Fitting a nanobody to a cell division cycle protein 23-like protein

The surface this nanobody covers on its target, a cell division cycle protein 23-like protein, is built mostly from helices. Acidic and basic side chains lie among aromatic and aliphatic ones, giving a binder both charges to pair with and greasy patches to cover.

The target sequence is: MAHLAHKAVQINKYRPETCCVIGNYYSIRGEHQKAILYFQRALKLNPKYLSAWTLMGHEFMELKNTNAAIQSYRQAVEVNRRDFRAWYGLGQAYEIIKMPFYGLHYYKIATQLRPYDSRMLLLLVKHMRNSIKSLMQ

The starting nanobody is: QVQLQESGGGLVQAGGSLRLSCAASGISLINSRLAWYRQTPGKQRERIAIIYPFGLDLYVDSVKGRFTISRDDAKNTMYLQMNSLIPEDTAVYYCNLRRLLPIPSEEFWGRGTQVTVSS

The predicted pose of the binder on its target:
């Protein structure tokens, strides 16, 4: 990644693909602020670049900046309504801010995009149980 | 109550393969970011692979193309497939789980498994 990332910058530092390679390099290293910087650069070059909004959402979640994560995931689903990972991310983020029924709504959308994925169904059931427990408090 | 238990480590010759397993009990993997770390004596523990729920796996350059992180949520187990092993891969390998929910987030570690790659 470090060697490949340096070569990518030297060849074409203005491509969104290059910025995301660099962002992922920092992400694995745990350097989330730097990862976000490069994902933001990718989005400045192409605001509709595929997974960059979702990747940035993941980085904000790692930093526990839930509001910024929500904004990133919302942009991701504006670009691609079938990005089930972004819908799932919204579900998680809304649970964190104590709005579990909004979270449930987003998990249902993610499940509808992956209807034969048993992991999505198990997650939906787990979320329903957690929402019920919250109401009973 | 939460336990992560690694297995599959051992001695292997250079060029060989190993598959590490990490079984979780007391916690479900399905809603968690999973990772593998490794540590050689005298060095800091290094994160070498991550997998998020429902995809996106990332690797450090030194293992990319040789190692594959995966998960089997039905068995509540994560894996690290290690191919084309070299002596520099010799380390203690730790599985790591981070839950983002419930709040606050929680992080759990396995006890580690030794991998030794001989020349």
């Amino acid at each position: 990644m470090a060697h490949l990332a340096h070569k990518a910058v030297q060849i074409n530092k203005y491509r969104p693909e290059t910025c995301c390679v660099i962002g992922n390099y920092y992400s694995i290293r745990g350097e989330h602020q730097k990862a976000i910087l490069y994902f933001q650069r990718a989005l400045k070059l192409n605001p509709k670049y595929l997974s960059a909004w979702t990747l940035m959402g993941h980085e904000f979640m790692e930093l526990k900046n839930t509001n910024a994560a929500i904004q990133s995931y919302r942009q991701a689903v504006e670009v691609n309504r079938r990005d089930f990972r972004a819908w799932y991310g919204l579900g998680q983020a809304y649970e964190i801010i104590k709005m579990p029924f909004y979270g449930l709504h987003y998990y249902k959308i993610a499940t509808q995009l992956r209807p034969y994925d048993s992991r999505m169904l198990l997650l939906l059931v787990k979320h329903m149980r957690n929402s019920i427990k919250s109401l009973m408090q | 109550q939460v336990q992560l238990q690694e297995s599959g480590g051992g001695l292997v010759q250079a060029g060989g393969s190993l598959r590490l397993s990490c079984a979780a009990s007391g916690i479900s993997l399905i809603n968690s970011r999973l990772a593998w770390y490794r540590q050689t004596p005298g060095k800091q523990r290094e994160r070498i692979a991550i997998i998020y729920p429902f995809g996106l796996d990332l690797y450090v350059d030194s293992v990319k193309g040789r190692f594959t992180i995966s998960r089997d949520d039905a068995k509540n187990t994560m894996y690290l497939q290690m191919n084309s092993l070299i002596p520099e891969d010799t380390a203690v390998y730790y599985c790591n789980l981070r839950r983002l929910l419930p709040i606050p987030s929680e992080e759990f570690w396995g006890r580690g498994t030794q991998v030794t790659v001989s020349s």

Numbering runs sequentially along each chain and follows no antibody scheme. Every structure here is computed, and every effect on binding is a prediction model's judgment of the interface, with nothing measured.

At the start, the binder's CDR2 loop lays Tyr52, Pro53 and Phe54 across the target's His58 and Tyr88. Binder Arg33, Tyr52 and Arg98 converge on target Glu62, CDR3 reaches target Ile96, and the framework rests on target Ile28. Each step changes the parent, meaning the best design so far.

Step 1, G55L+L101F, makes the nanobody less likely to bind, by the model. In the parent, Gly55 grazes the target's Arg85, and Leu101 lies against its Glu95 and Ile96. Both substitutions add bulk, but the variant cannot be placed reliably, so crowding is only a guess. The parent stays.

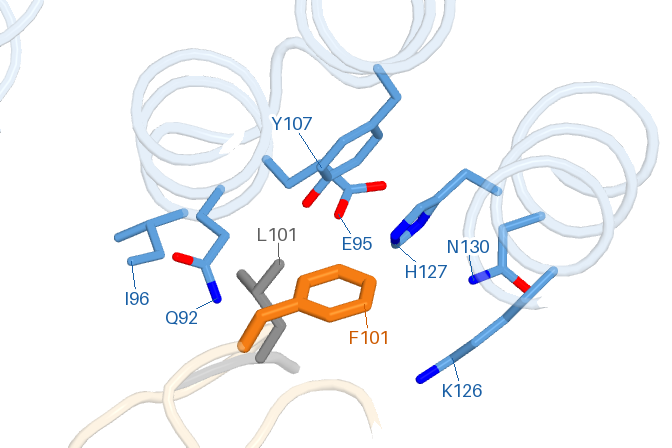
L101F near target Glu95, Ile96 and His127, with the old side chain gray, the new one orange and the target's residues blue. Dashes in these pictures mark polar contacts in a single prediction; a bond that most other predictions lack is treated as absent in the text.

Step 2 tries P53D+I103L, and the model finds binding about as likely as before. Asp53 keeps proline's contact with target Tyr88 and adds hydrogen bonds to the target's Tyr88, Gln92 and, through its backbone, Arg119. Leu103 meets target Ile96 just as isoleucine does. The extra bonds bring no evident gain, and neither substitution is kept.

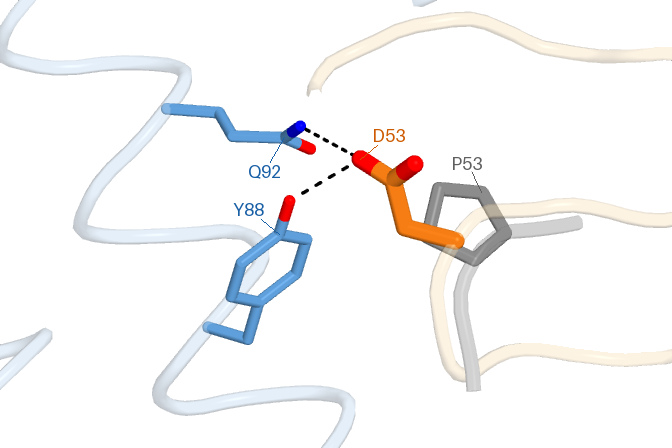
P53D beside target Tyr88 and Gln92.

With F54D+S105N in step 3, the design is far more likely to bind, by the model, and becomes the parent. Phe54 spreads over the target's Tyr88, Arg119, Met120 and Leu123. Asp54 stays against Tyr88 while forming a salt bridge with target Arg85 and a hydrogen bond with target His58. Asn105 gives up serine's faint touch on target Lys64, and binder Ile103 leaves target Ile96. A short, negative side chain meeting two polar partners is the likeliest explanation, though the two substitutions are not tested apart.

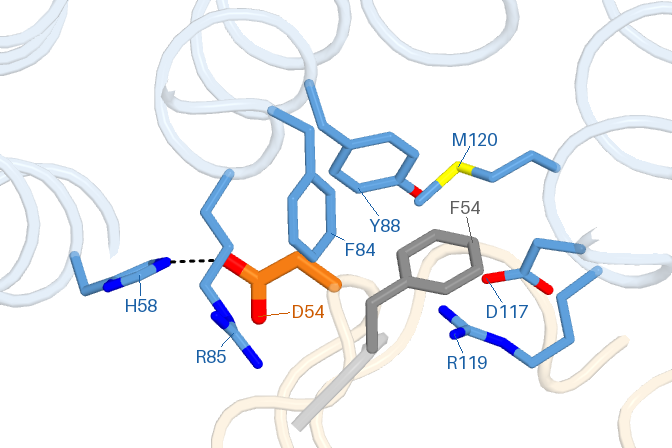
F54D among target His58, Arg85, Tyr88 and Arg119.

Step 4, P53W+D54E, is predicted to be far less likely to bind and is dropped. The parent's Pro53 sits against target Tyr88, with a backbone hydrogen bond to target Arg119. No dependable arrangement emerges for the variant. Glutamate keeps the charge of Asp54, so its extra length, the bulk of tryptophan or both may be the trouble.

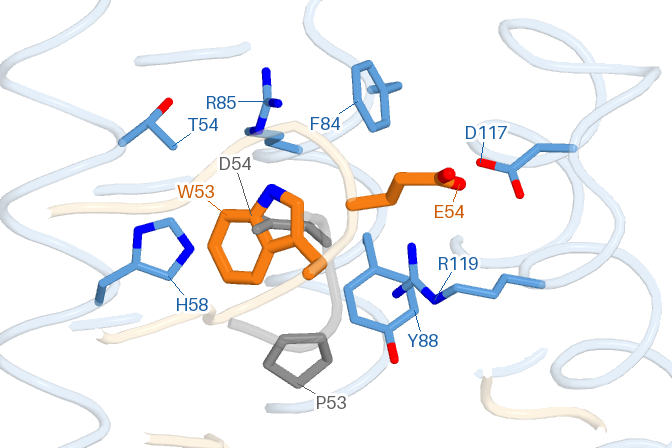
P53W+D54E laid onto the parent's pose, near target His58, Arg85 and Tyr88.

In step 5, L100M+P102A+P104S makes binding more likely in the model, and all three carry forward. Ala102 trades proline's contact with target Ile96 for a backbone hydrogen bond to target Lys64. Met100, like the leucine before it, makes only light contacts, Ser104 now brushes Lys64, and binder Ile30 leaves target Leu122. Removing two prolines may let CDR3 turn its backbone toward the lysine, but the credit belongs to the set.

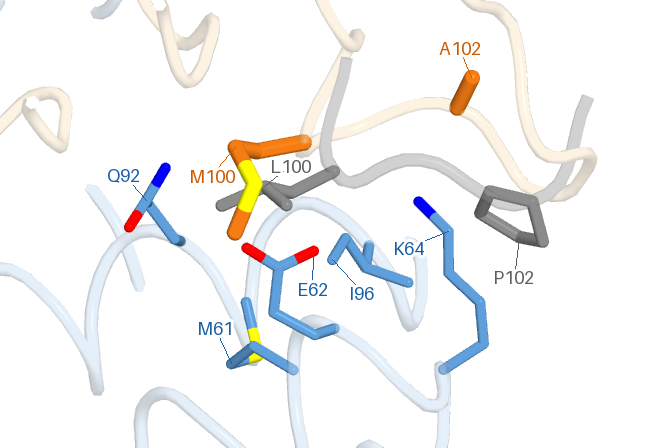
L100M+P102A with target Met61, Glu62, Lys64 and Ile96.

Step 6 brings D54F+S104T, which the model rates far less likely to bind. The restored Phe54 covers a broad patch, including the target's Phe84, Tyr88 and Leu123, but loses the salt bridge to Arg85 and the hydrogen bond to His58. Thr104 skims target Lys64 much as serine does. This mirrors step 3 and suggests that polar pairing here is worth more than greasy coverage. The parent keeps Asp54.

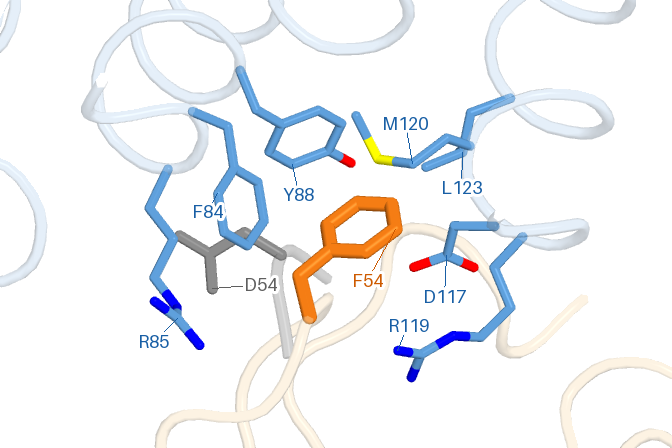
D54F among target Phe84, Arg85, Tyr88 and Leu123.

N31T+D54P+G55A, step 7, is less likely to bind by the model's estimate and is set aside. Thr31 lacks asparagine's hydrogen bond to target Tyr88. Pro54 and Ala55 both lean on target Phe84, and the alanine's backbone bonds to target Arg85, but aspartate's polar contacts are gone. Binder Tyr52 also loses its hydrogen bond to target Glu62. The new contacts apparently fall short of replacing the old.

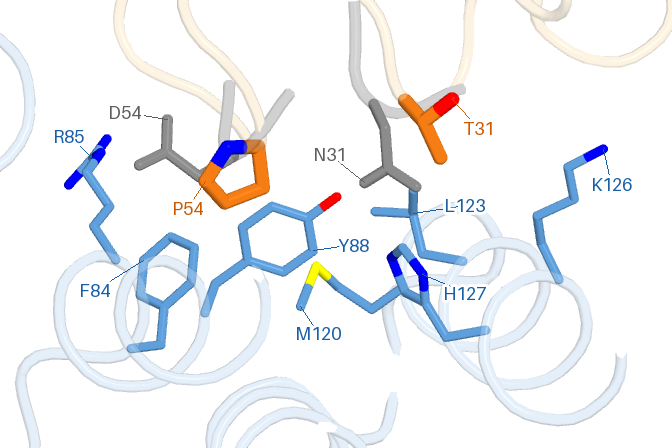
D54P+N31T with target Phe84, Arg85, Tyr88 and Lys126.

Step 8 is P53A+D54N, and the model calls it far less likely to bind. Asn54 is nearly aspartate's shape and still bonds to target His58, but it meets target Arg85 with a hydrogen bond to the backbone in place of a salt bridge. That points to charge as important. However, Ala53 also loses the backbone bond to target Arg119, and binder Leu101 slips off target Gln92 and Glu95. Neither substitution is kept.

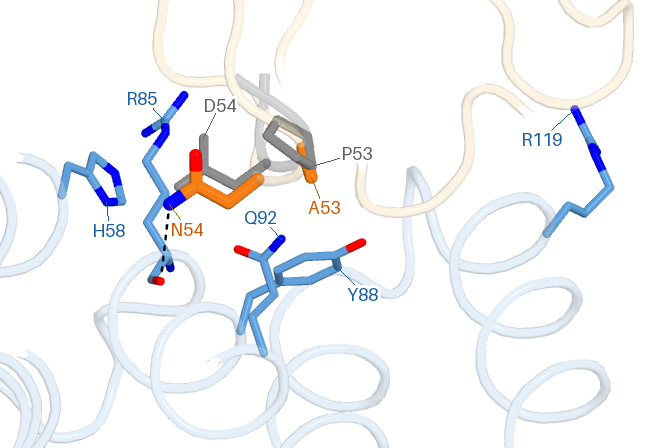
D54N+P53A beside target His58, Arg85, Tyr88 and Arg119.

For N31W+D54Y in step 9, predicted binding is far less likely, and the parent stands. Large aromatics replace two small residues that bond to the target's Tyr88, His58 and Arg85. The model settles on no trustworthy complex, so lost charge and added bulk remain unconfirmed explanations.

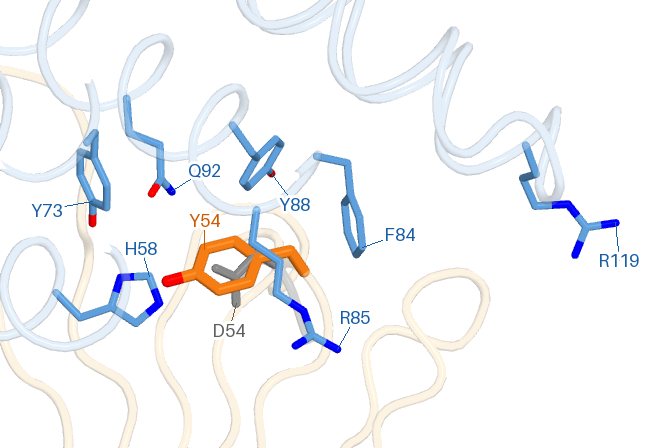
D54Y near target His58, Phe84, Arg85 and Tyr88.

Step 10, P53A+L56H+L58K, leaves the nanobody far less likely to bind, by the model, and is discarded. The parent's Pro53, Leu56 and Leu58 rest on the target's Tyr88, Arg85 and Asn24, respectively. Polar replacements for the leucines may spoil that fit, but the variant's position is too uncertain to tell.

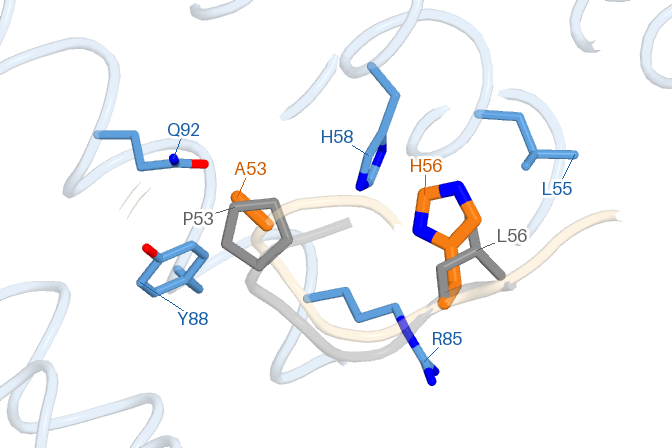
P53A+L56H superimposed on the parent's pose, near target Leu55, Arg85 and Tyr88.

Step 11 combines Y52H+L58K+R98Q, a variant the model judges far less likely to bind. It replaces two of the binder's partners for target Glu62, the hydrogen-bonding Tyr52 and the salt-bridging Arg98. Weaker pairing with that acid is plausible, but there is no reliable structure to inspect, and L58K, shared with step 10, could also contribute. The parent is unchanged.

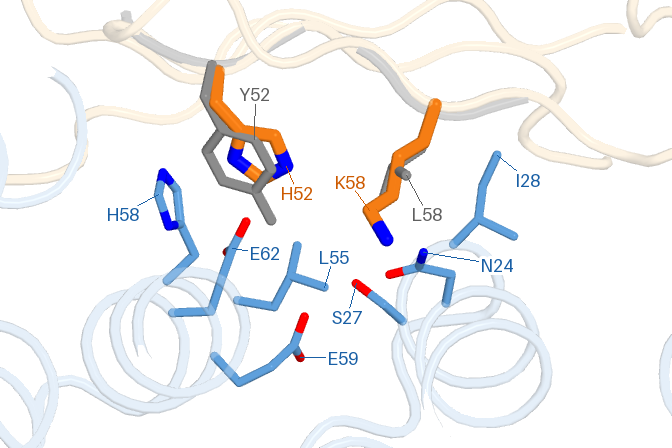
Y52H+L58K laid onto the parent's pose, near target Asn24, Ile28, His58 and Glu62.

After R33H+S104N in step 12, the design is far less likely to bind in the model and is not kept. His33 offers target Glu62 a hydrogen bond where arginine makes a salt bridge, and binder Tyr52 loses its hold on the same glutamate. Asn104, like serine, only grazes target Lys64, so the disruption around Glu62 seems the more probable cause.

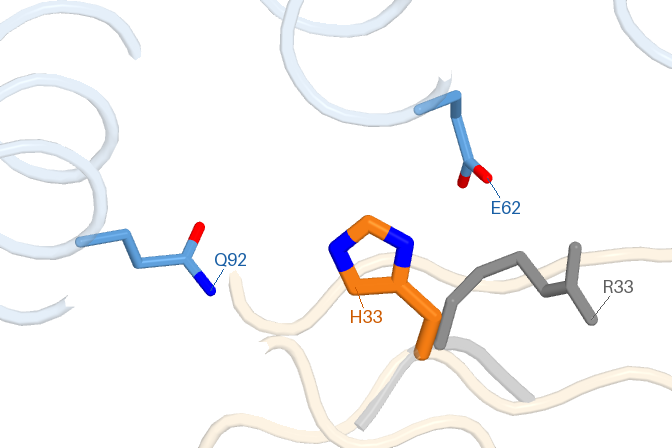
R33H with target Glu62 and Gln92.

Step 13 introduces N31P+N105K, making predicted binding less likely. Pro31 cannot supply asparagine's hydrogen bond to target Tyr88 and only brushes the target's Gln92 and His127. Lys105 loses a slight contact with target Lys64. Proline may constrain CDR1, or the two lysines may repel, but the contacts do not decide it. The parent remains.

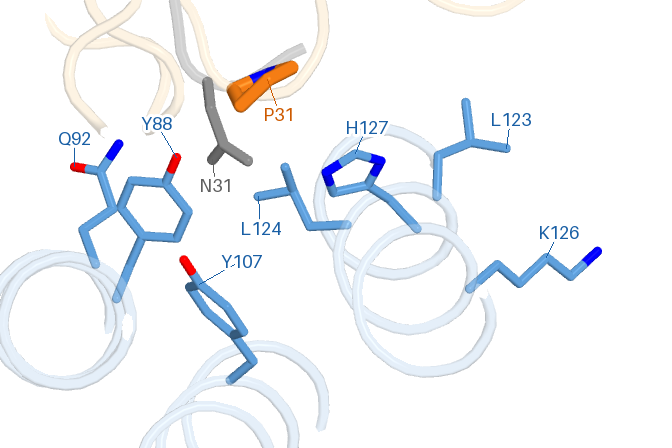
N31P near target Tyr88, Gln92 and His127.

Y52R+P53A+R99E, in step 14, is about as likely to bind as the parent, by the model, and does not replace it. Arg52 keeps tyrosine's contact with target His58, forms salt bridges with the target's Glu59 and Glu62, and bonds to its Ser27. Ala53 this time preserves the backbone bond to target Arg119, while Glu99 loses the one arginine makes to target Lys64. Gains and losses may cancel, and alanine at 53 is evidently tolerable in this company.

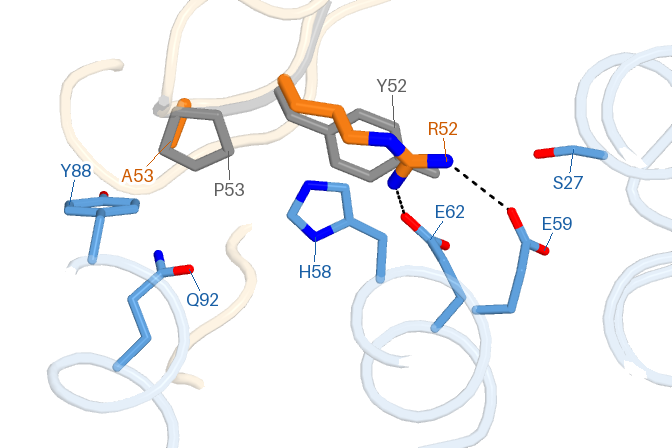
Y52R+P53A among target Ser27, Glu59, Glu62 and Tyr88.

Step 15 tests R33K+P53L, and binding becomes far less likely according to the model. Lys33 retains the salt bridge to target Glu62, yet binder Tyr52 comes away from that residue, as in step 12. Leu53 lies against the target's Tyr88 and Gln92 but loses the backbone bond to Arg119. Arginine's shape may help organize the Glu62 contacts, though the leucine could equally be responsible. Both are dropped.

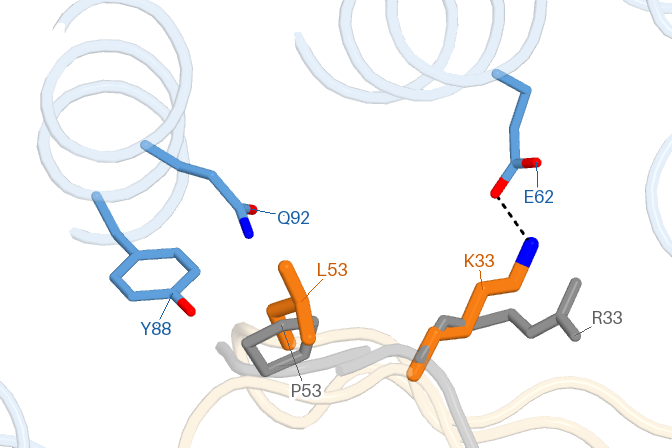
P53L+R33K beside target Glu62, Tyr88 and Gln92.

With R99D+I103P in step 16, the nanobody is more likely to bind, by the model, and becomes the parent. Asp99 keeps the backbone hydrogen bond to target Lys64, and Pro103 touches that lysine as lightly as isoleucine does. Elsewhere, binder Asp73 gains a salt bridge to target Arg119, Pro53 reaches target Gln92 and Met100 settles on target Glu62, while Asn31 loses its bond to target Tyr88. A negative charge near Lys64 or a stiffer loop may help, but the local contacts do not explain the gain.

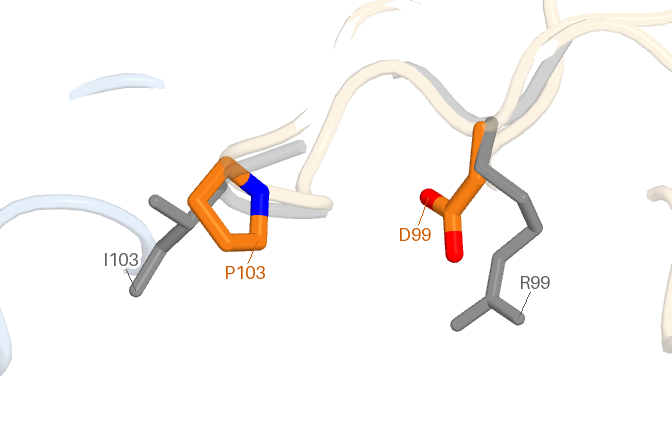
R99D+I103P, with no target residue close enough to be drawn.

That design is the best overall, carrying F54D+R99D+L100M+P102A+I103P+P104S+S105N. The model places it confidently and finds it far more likely to bind than the start.

Its sequence is: QVQLQESGGGLVQAGGSLRLSCAASGISLINSRLAWYRQTPGKQRERIAIIYPDGLDLYVDSVKGRFTISRDDAKNTMYLQMNSLIPEDTAVYYCNLRDMLAPSNEEFWGRGTQVTVSS

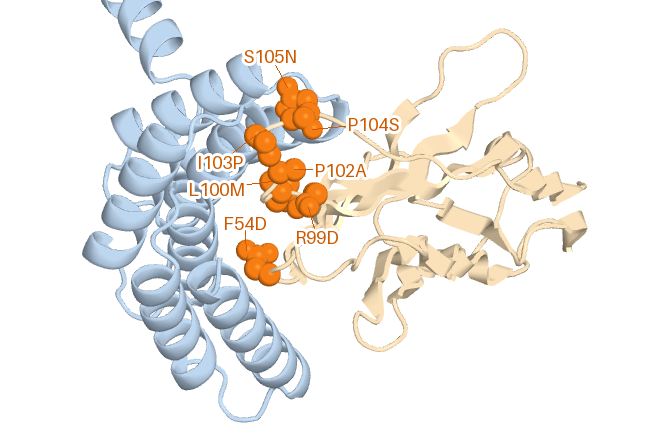
The whole final complex, with the target pale blue, the binder pale orange and side chains that differ from the start as orange spheres.

The predictions favor a short, acidic side chain at binder position 54, where aspartate pairs with the target's Arg85 and His58. Every variant that replaces it fares worse, although each carries other substitutions too. Beside it, they favor a compact residue at 53, such as proline, resting on target Tyr88 with its backbone bonded to target Arg119.

Target Glu62 is the other anchor, held by the binder's Arg33, Tyr52 and Arg98, with arginine at 52 tolerated in one combination. In CDR3, the favored design offers target Lys64 backbone hydrogen bonds from positions 99, 100 and 102, while the nonpolar Met100 and Leu101 cover target Met61 and Ile96. The predictions argue against combinations that put bulky side chains at binder positions 53 to 55, make Leu56 or Leu58 polar, replace Asn31, or loosen the cluster around the target's Glu62.